# Nanobody variants against a BrnT family toxin

The target was a bacterial toxin of the BrnT family, whose members are the ribonuclease components of toxin–antitoxin systems.

Target sequence: MIYEWDKAKRLKNIAKHELDFVDADLVFESLEKVTVEVTRAIDKEIRYADFAKVKGKILKFVYTMRKKRIRCISFRIASQNERKCYEKAKNS

Starting nanobody (VHH) sequence: QLQLVESGGGLVQAGGSLRLSCTASGSIYGAGWFRQGPGKEREFVAVIIGSGGSTYYVDSVKGRFTISRDNAKNTLYLQMNSLKSEDTAVYYCAARTLGDIRAAYWGKGTRVTVSS

This is the structural model for those sequences.
Amino acid sequence: MIYEWDKAKRLKNIAKHELDFVDADLVFESLEKVTVEVTRAIDKEIRYADFAKVKGKILKFVYTMRKKRIRCISFRIASQNERKCYEKAKNS
Amino acid sequence: QLQLVESGGGLVQAGGSLRLSCTASGSIYGAGWFRQGPGKEREFVAVIIGSGGSTYYVDSVKGRFTISRDNAKNTLYLQMNSLKSEDTAVYYCAARTLGDIRAAYWGKGTRVTVSS
Repeated sequence: MIYEWDKAKRLKNIAKHELDFVDADLVFESLEKVTVEVTRAIDKEIRYADFAKVKGKILKFVYTMRKKRIRCISFRIASQNERKCYEKAKNS
Repeated sequence: QLQLVESGGGLVQAGGSLRLSCTASGSIYGAGWFRQGPGKEREFVAVIIGSGGSTYYVDSVKGRFTISRDNAKNTLYLQMNSLKSEDTAVYYCAARTLGDIRAAYWGKGTRVTVSS
């Protein structure tokens, strides 16, 4: 498994969200994650968002994937509505 | 369709050691152990993730349990040392595979009983 990112985007994500792409494996590899497709109309590749509880918080990791390569797009704390959706998905 | 088979459970005296194995039918990338004690909900025990093999444990087993894996054999291990009566549970292996990023797969479990 190879995680990759643009260096400038990694630094921007840290500055904006206080989370580093180097820790995205905590969500992607989580056994309790929920995965949804978040591809936009302008996207050239399918995008996924993974949601998982890490240290008491629900985190959202957005990425694209080709074979064993995972390209990190964004990594942040889930919004209140996203946390509610995560909990509902886990209870069904 | 990933299949997981646990083995190595049994009866052991408190203070003893036991090694659990979980053999996967294919390559795995996120893998871990969970347990369910009598009358309790299933709880997280240990996970091994990432290309570097980072490990994480529930606080109650830190320093006593060690998770590891052998990628050539598609096998996950849990070395359990200094066992206590509260470690009595059915232990479940769980893993993810790249063929289905949405699903985690679970074994049927292996029973561990720690007698005082």

The site on the target ran from a helix bearing D25, L26, F28 and E29, through the loop from S30 to K33, and onto strands carrying T35, Y48, M65 and I70. All structures and outcomes here were computed rather than measured, with a prediction of the complex deciding each comparison.

In the starting complex, binder Y29, I49 and G50 met the helix, and binder R96 lay along the loop. Binder L98, I101 and R102 reached the strands. Each trial mutated the best binder so far, called the baseline, and was compared with it.

## 1. Y29P+R102S

Predicted binding affinity following Y29P+R102S turned out lower. Binder Y29 had rested against target M1, F28 and E29, and binder R102 against target T35. The variant could not be placed reliably on the target. Proline restricts the backbone and serine has little reach, so either mutation might have been responsible. The starting design remained the baseline.

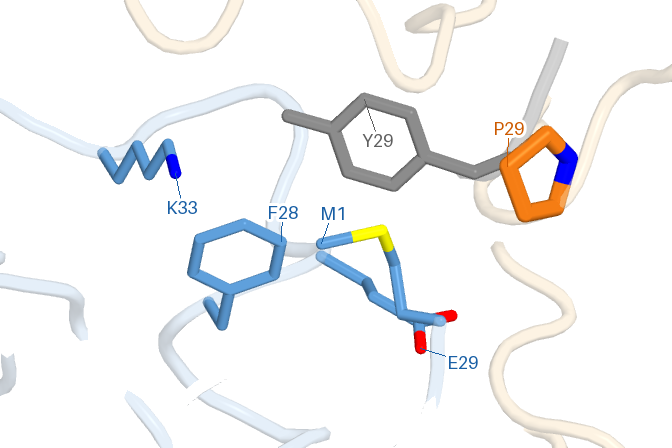
Y29P is shown near target M1, F28, E29 and K33, with the old side chain gray, the new one orange and target residues blue. Only one of the repeated predictions is pictured each time, with dashes for its possible hydrogen bonds; the discussion ignores those that don't recur across predictions.

## 2. R96L

Given R96L, binding was expected to diminish. Binder R96 had hydrogen-bonded to the backbone of target S30 and L31 while lying against those residues and K33. The leucine variant had no dependable pose and was dropped. Leucine removed a positive charge near target K33, but its side chain cannot donate hydrogen bonds, which may have mattered more.

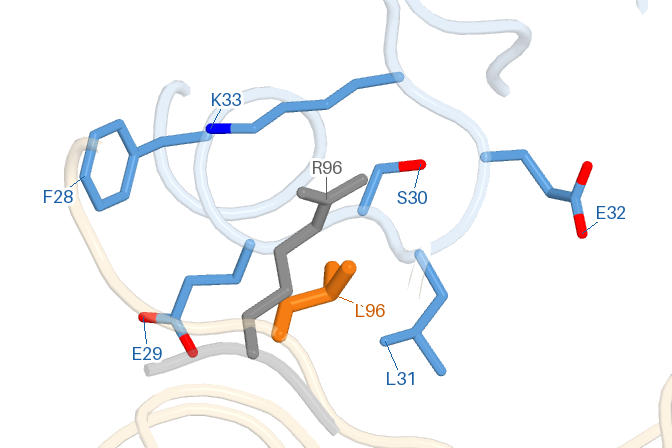
R96L is overlaid on the baseline pose beside target residues F28 through K33.

## 3. Y29L+I49T

Under Y29L+I49T, modelled binding to the target was better. Binder L29 kept the contacts with target F28 and E29 and met I2 in place of M1. Binder T49 touched target D25, whereas isoleucine had touched L26 and E29.

Elsewhere, binder Y56 gained contact with target K55, binder R96 with target E29, and binder L98 with target I70. The smaller side chains may have let the nanobody settle more closely, although neither mutation could be credited alone. Both entered the baseline.

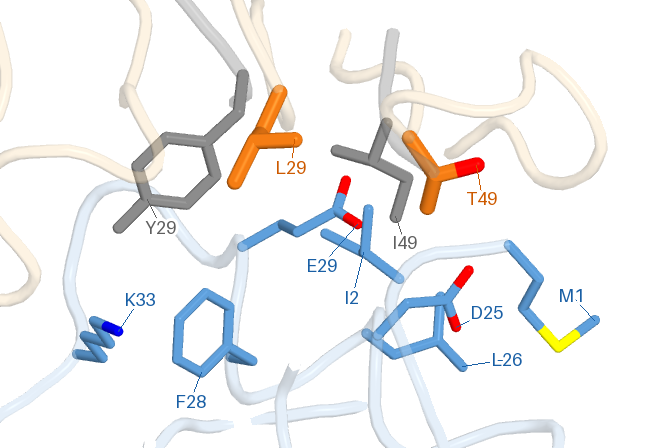
Y29L+I49T is shown with target M1, I2, D25, L26, F28 and E29.

## 4. G30S+L98Y

With G30S+L98Y, the binder was predicted to grip the target far less well. The backbone of binder G30 had hydrogen-bonded to target E29, while binder L98 had nestled among target I2, F28, M65, K68 and I70. No reliable complex emerged, and the pair was discarded. Serine might have crowded the helix, or tyrosine might have been too large for the leucine's mostly nonpolar surroundings.

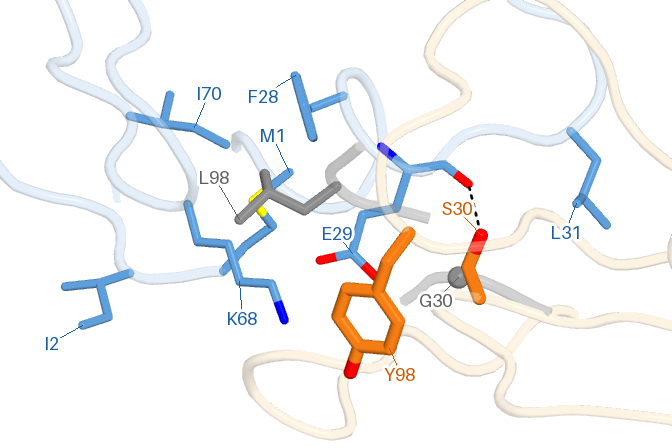
G30S+L98Y is shown with target I2, F28, E29, K68 and I70.

## 5. R96S

Computed affinity following R96S was much lower. Binder R96 had lain along target E29, S30, L31 and K33, hydrogen-bonding to the loop backbone. Serine only grazed target E29 and L31, apparently too short to do the same job.

Binder L29 also lost target I2 and F28, and binder A94 lost target L31. Binder T49 gained a hydrogen bond to target D25 and contact with L26 and E29, but these evidently did not compensate. The baseline kept its arginine.

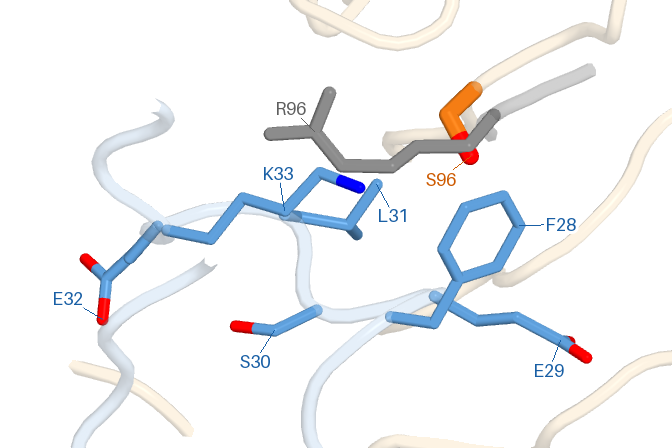
R96S is shown beside target residues F28 through K33.

## 6. T49L+L98E

Given T49L+L98E, weaker binding was expected. Binder L49 spread across target D25, L26 and E29. Binder E98 formed a salt bridge with target K68 and touched M1, but gave up the leucine's contacts with target I2, F28, M65 and I70.

Binder L29 exchanged target I2 and F28 for M1, and binder Y56 left target K55. Meanwhile binder F34 met target E32, and binder S51 gained a backbone hydrogen bond to target E29. The salt bridge and other gains may have been poor payment for lost hydrophobic packing, though the two mutations were not separated. Neither was kept.

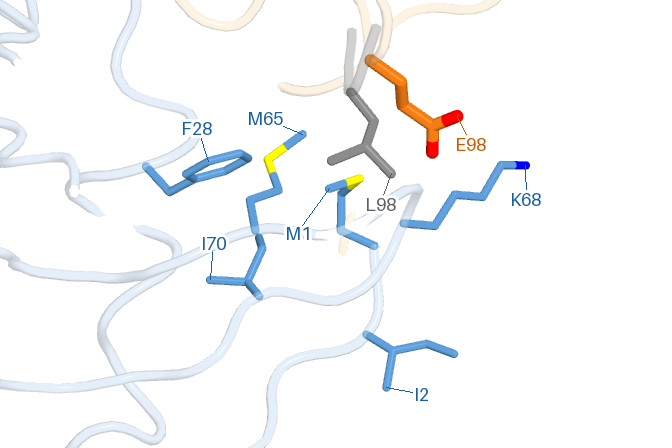
L98E is shown with target M1, I2, F28, M65, K68 and I70.

## 7. A95Q+R96F

Under A95Q+R96F, predicted binding was far worse. Binder A95 had only brushed target L31, next to where binder R96 held the loop. The variant's placement was uncertain, so no new contacts could be read. Phenylalanine lacks arginine's hydrogen-bond donors, and glutamine may have needed more room than was available. The baseline stood.

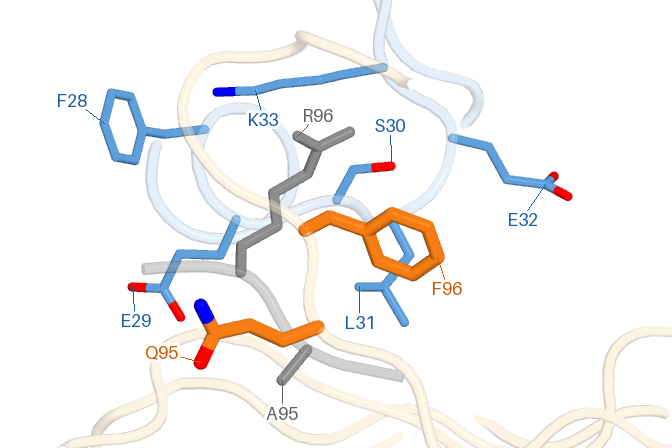
A95Q+R96F is overlaid on the baseline pose near target E29, S30, L31 and K33.

## 8. G30D+R102I

With G30D+R102I, the binder's modelled grip was much weaker. Binder G30 had made a backbone hydrogen bond to target E29, and binder R102 had lain against target T35 and bonded to its backbone. The variant found no convincing pose and was set aside. Aspartate beside target E29 could have brought both repulsion and crowding, but a cost from isoleucine could not be excluded.

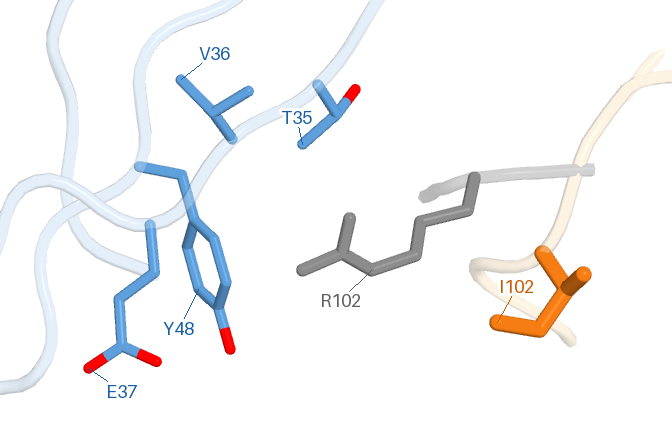
R102I is overlaid on the baseline pose beside target T35, V36, E37 and Y48.

## 9. R96K

Predicted affinity following R96K turned out far lower. Lysine preserved the charge, yet no trustworthy pose remained in which to compare it with arginine's bonds to target S30 and L31. This suggested that the loop required the longer reach and flat, multiple-donor guanidinium group of arginine. Binder R96 stayed in the baseline.

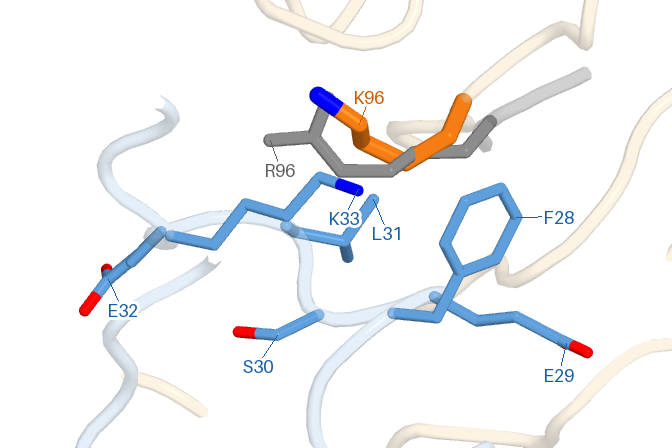
R96K is shown beside target residues F28 through K33.

## 10. R102Y

Given R102Y, binding was expected to improve. Binder Y102 stayed against target T35 but lacked the arginine's hydrogen bond to that residue's backbone. Its neighbour, binder I101, gained a backbone hydrogen bond to target T35 instead. The aromatic ring may have offered the strand a firmer packing surface than flexible arginine did. R102Y was carried into the baseline.

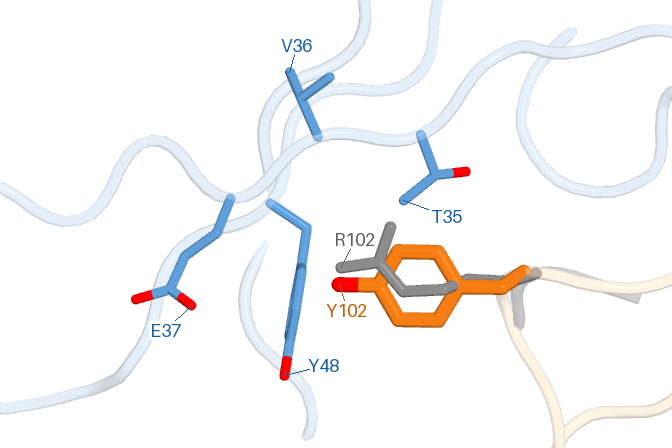
R102Y is shown with target T35, V36, E37 and Y48.

## 11. G50I+S51D

Under G50I+S51D, computed binding was much worse. Binder G50 had hydrogen-bonded through its backbone to target E29, and binder S51 had lightly touched target D25. The variant could not be positioned with confidence and was dropped. Branched isoleucine might have blocked the close approach that glycine allowed, while aspartate might have been repelled by the acidic helix.

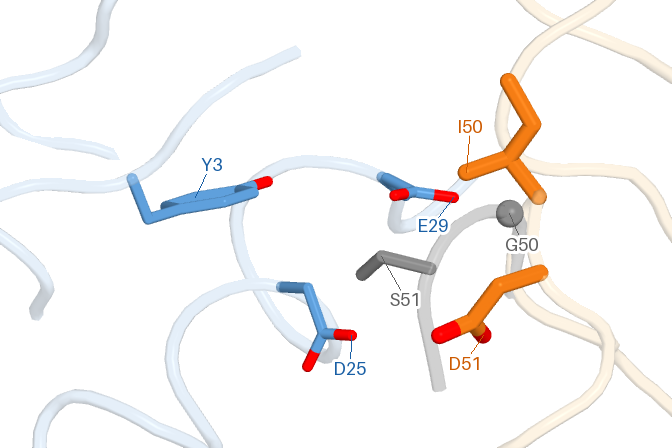
G50I+S51D is shown with target Y3, D25 and E29.

## 12. R96F+L98W

With R96F+L98W, the binder was predicted to hold the target far more weakly. The pair replaced the arginine bonded to the target loop and the leucine seated among target F28, M65, K68 and I70, leaving no reliable pose. Earlier trials suggested that losing binder R96 was explanation enough, so little could be concluded about tryptophan. The baseline was unchanged.

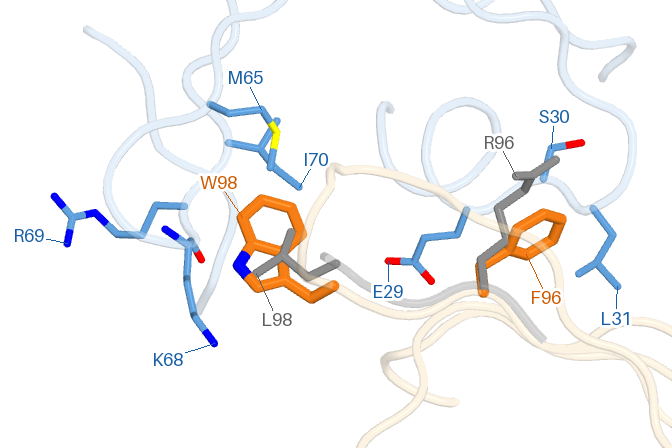
R96F+L98W is overlaid on the baseline pose near target S30, L31, M65, K68 and I70.

## 13. G30R+A95V

Modelled affinity following G30R+A95V was far lower. Binder G30 had bonded to target E29, and binder A95 had skimmed target L31. Although arginine would complement the helix's charge, no well-defined complex resulted. Added bulk at either small residue, or loss of glycine's backbone freedom, was a plausible cause. Neither mutation was retained.

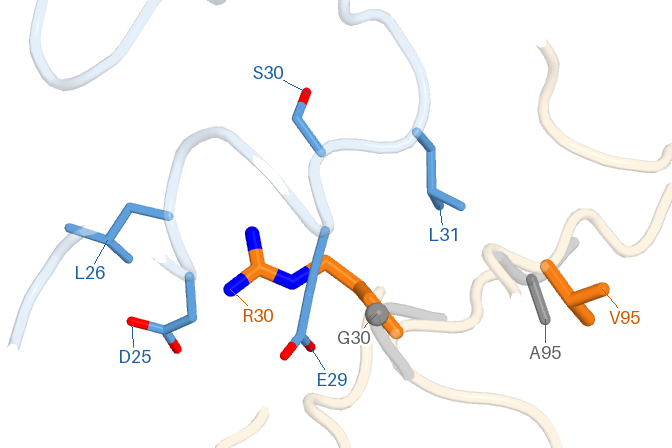
G30R+A95V is shown with target D25, L26, E29, S30 and L31.

## 14. L29F+R96D

Given L29F+R96D, greatly diminished binding was expected. Binder L29 had fitted against target I2, F28 and E29, with binder R96 along the adjoining loop. The variant had no dependable placement and was discarded. Loss of the arginine's hydrogen bonds probably contributed, masking whatever phenylalanine did.

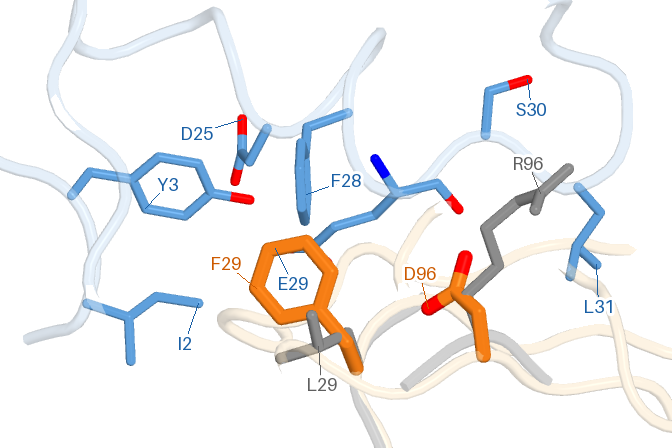
L29F+R96D is overlaid on the baseline pose near target I2, F28, E29, S30 and L31.

## 15. I101V

Under I101V, predicted binding was far worse. Binder I101 had contacted target F28, T35, Y48 and M65, with a backbone hydrogen bond to T35. Valine retained only target F28 and M65, and binder L98 also lost its contact with target F28. Valine is just one methylene group smaller, so the large effect suggested that this hydrophobic patch needed to be filled closely. The baseline kept isoleucine.

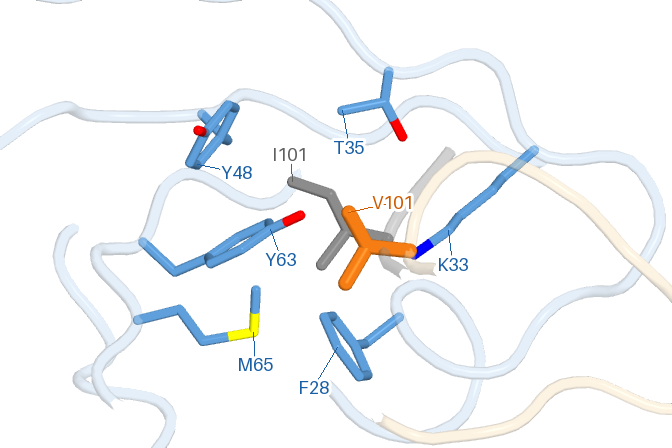
I101V is shown with target F28, T35, Y48, Y63 and M65.

## 16. G53S+A104V

With G53S+A104V, the binder was predicted to grip the target better. Binder V104 pressed against target L31, which alanine had only grazed. Binder S53 lightly touched target D25, whereas glycine had made no consistent contact.

Binder A94 lost contact with target L31, binder R96 lost its hydrogen bond to that residue, and binder I101 lost its bond to target T35. Fuller hydrophobic cover of target L31 may have outweighed these losses, but valine was never tested apart from serine. Both mutations joined the baseline.

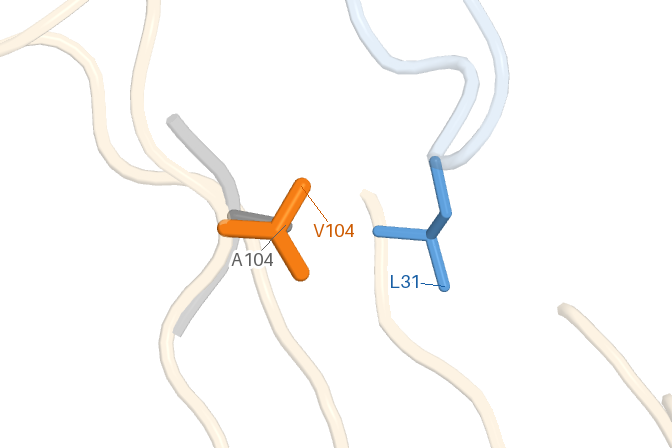
A104V is shown beside target L31.

## 17. R96D

Computed affinity following R96D turned out much lower. Binder R96 had still lain along target E29, S30, L31 and K33, with a hydrogen bond to the S30 backbone. The variant could not be placed reliably and was dropped. Aspartate is short, cannot donate that bond from its side chain, and may have been repelled by target E29 despite the nearby K33.

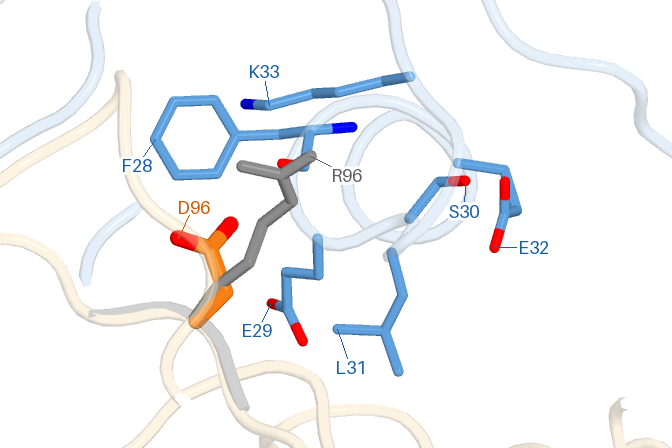
R96D is overlaid on the baseline pose beside target residues F28 through K33.

## 18. A31S+G32F

Given A31S+G32F, binding was expected to fall sharply. Binder A31 and G32 had made only glancing contact with target L31, and the variant gave no clear pose. Such light contacts did not explain the loss, although phenylalanine might have crowded the interface or disturbed the nanobody itself. The baseline stood.

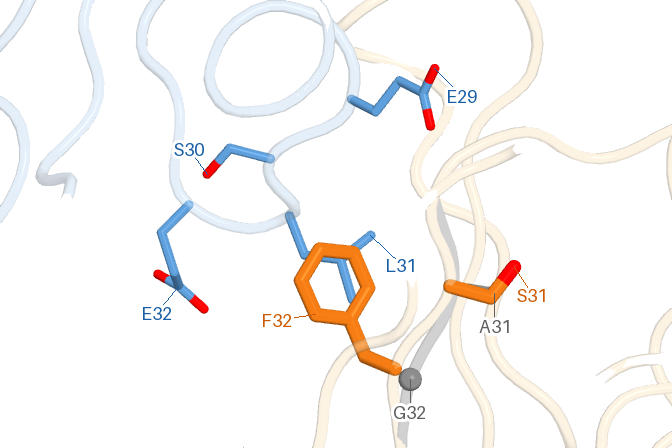
A31S+G32F is overlaid on the baseline pose near target E29, S30, L31 and E32.

## What this target wants from a binder

The best design was the baseline set in trial 16. It carried Y29L+I49T+G53S+R102Y+A104V, had a confidently modelled interface, and was predicted to bind far better than the start.

Final sequence: QLQLVESGGGLVQAGGSLRLSCTASGSILGAGWFRQGPGKEREFVAVITGSGSSTYYVDSVKGRFTISRDNAKNTLYLQMNSLKSEDTAVYYCAARTLGDIYAVYWGKGTRVTVSS

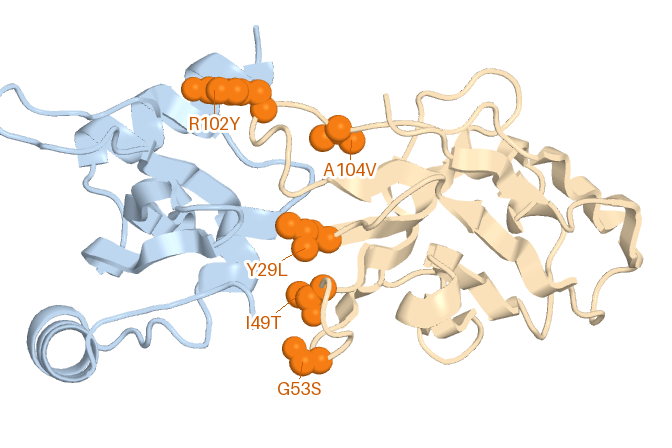
The whole final complex is shown with the target pale blue, the binder pale orange and the side chains that differ from the start as orange spheres.

At the target loop, the predictions favored arginine at binder position 96, lying along the loop and hydrogen-bonding to its backbone. Every replacement tested alone fared worse, including lysine. Target L31 was covered by the nonpolar side chains of binder F34, V47 and V104.

Toward the strands, the predictions favored closely fitted hydrophobic residues. Binder L98 sat among target F28, M65, K68 and I70, and binder I101 spanned target F28, T35, Y48 and M65. At binder position 102, tyrosine was preferred to arginine against target T35.

At the helix, the favored design placed binder L29 against target I2, F28 and E29, and kept binder G30 and G50, whose backbones bonded to target E29. The clearest changes to avoid were replacing binder R96 and shortening binder I101. The predictions also argued against enlarging binder G30, G32 or G50, or putting a charged or aromatic residue at binder position 98, although that evidence came only from paired mutations.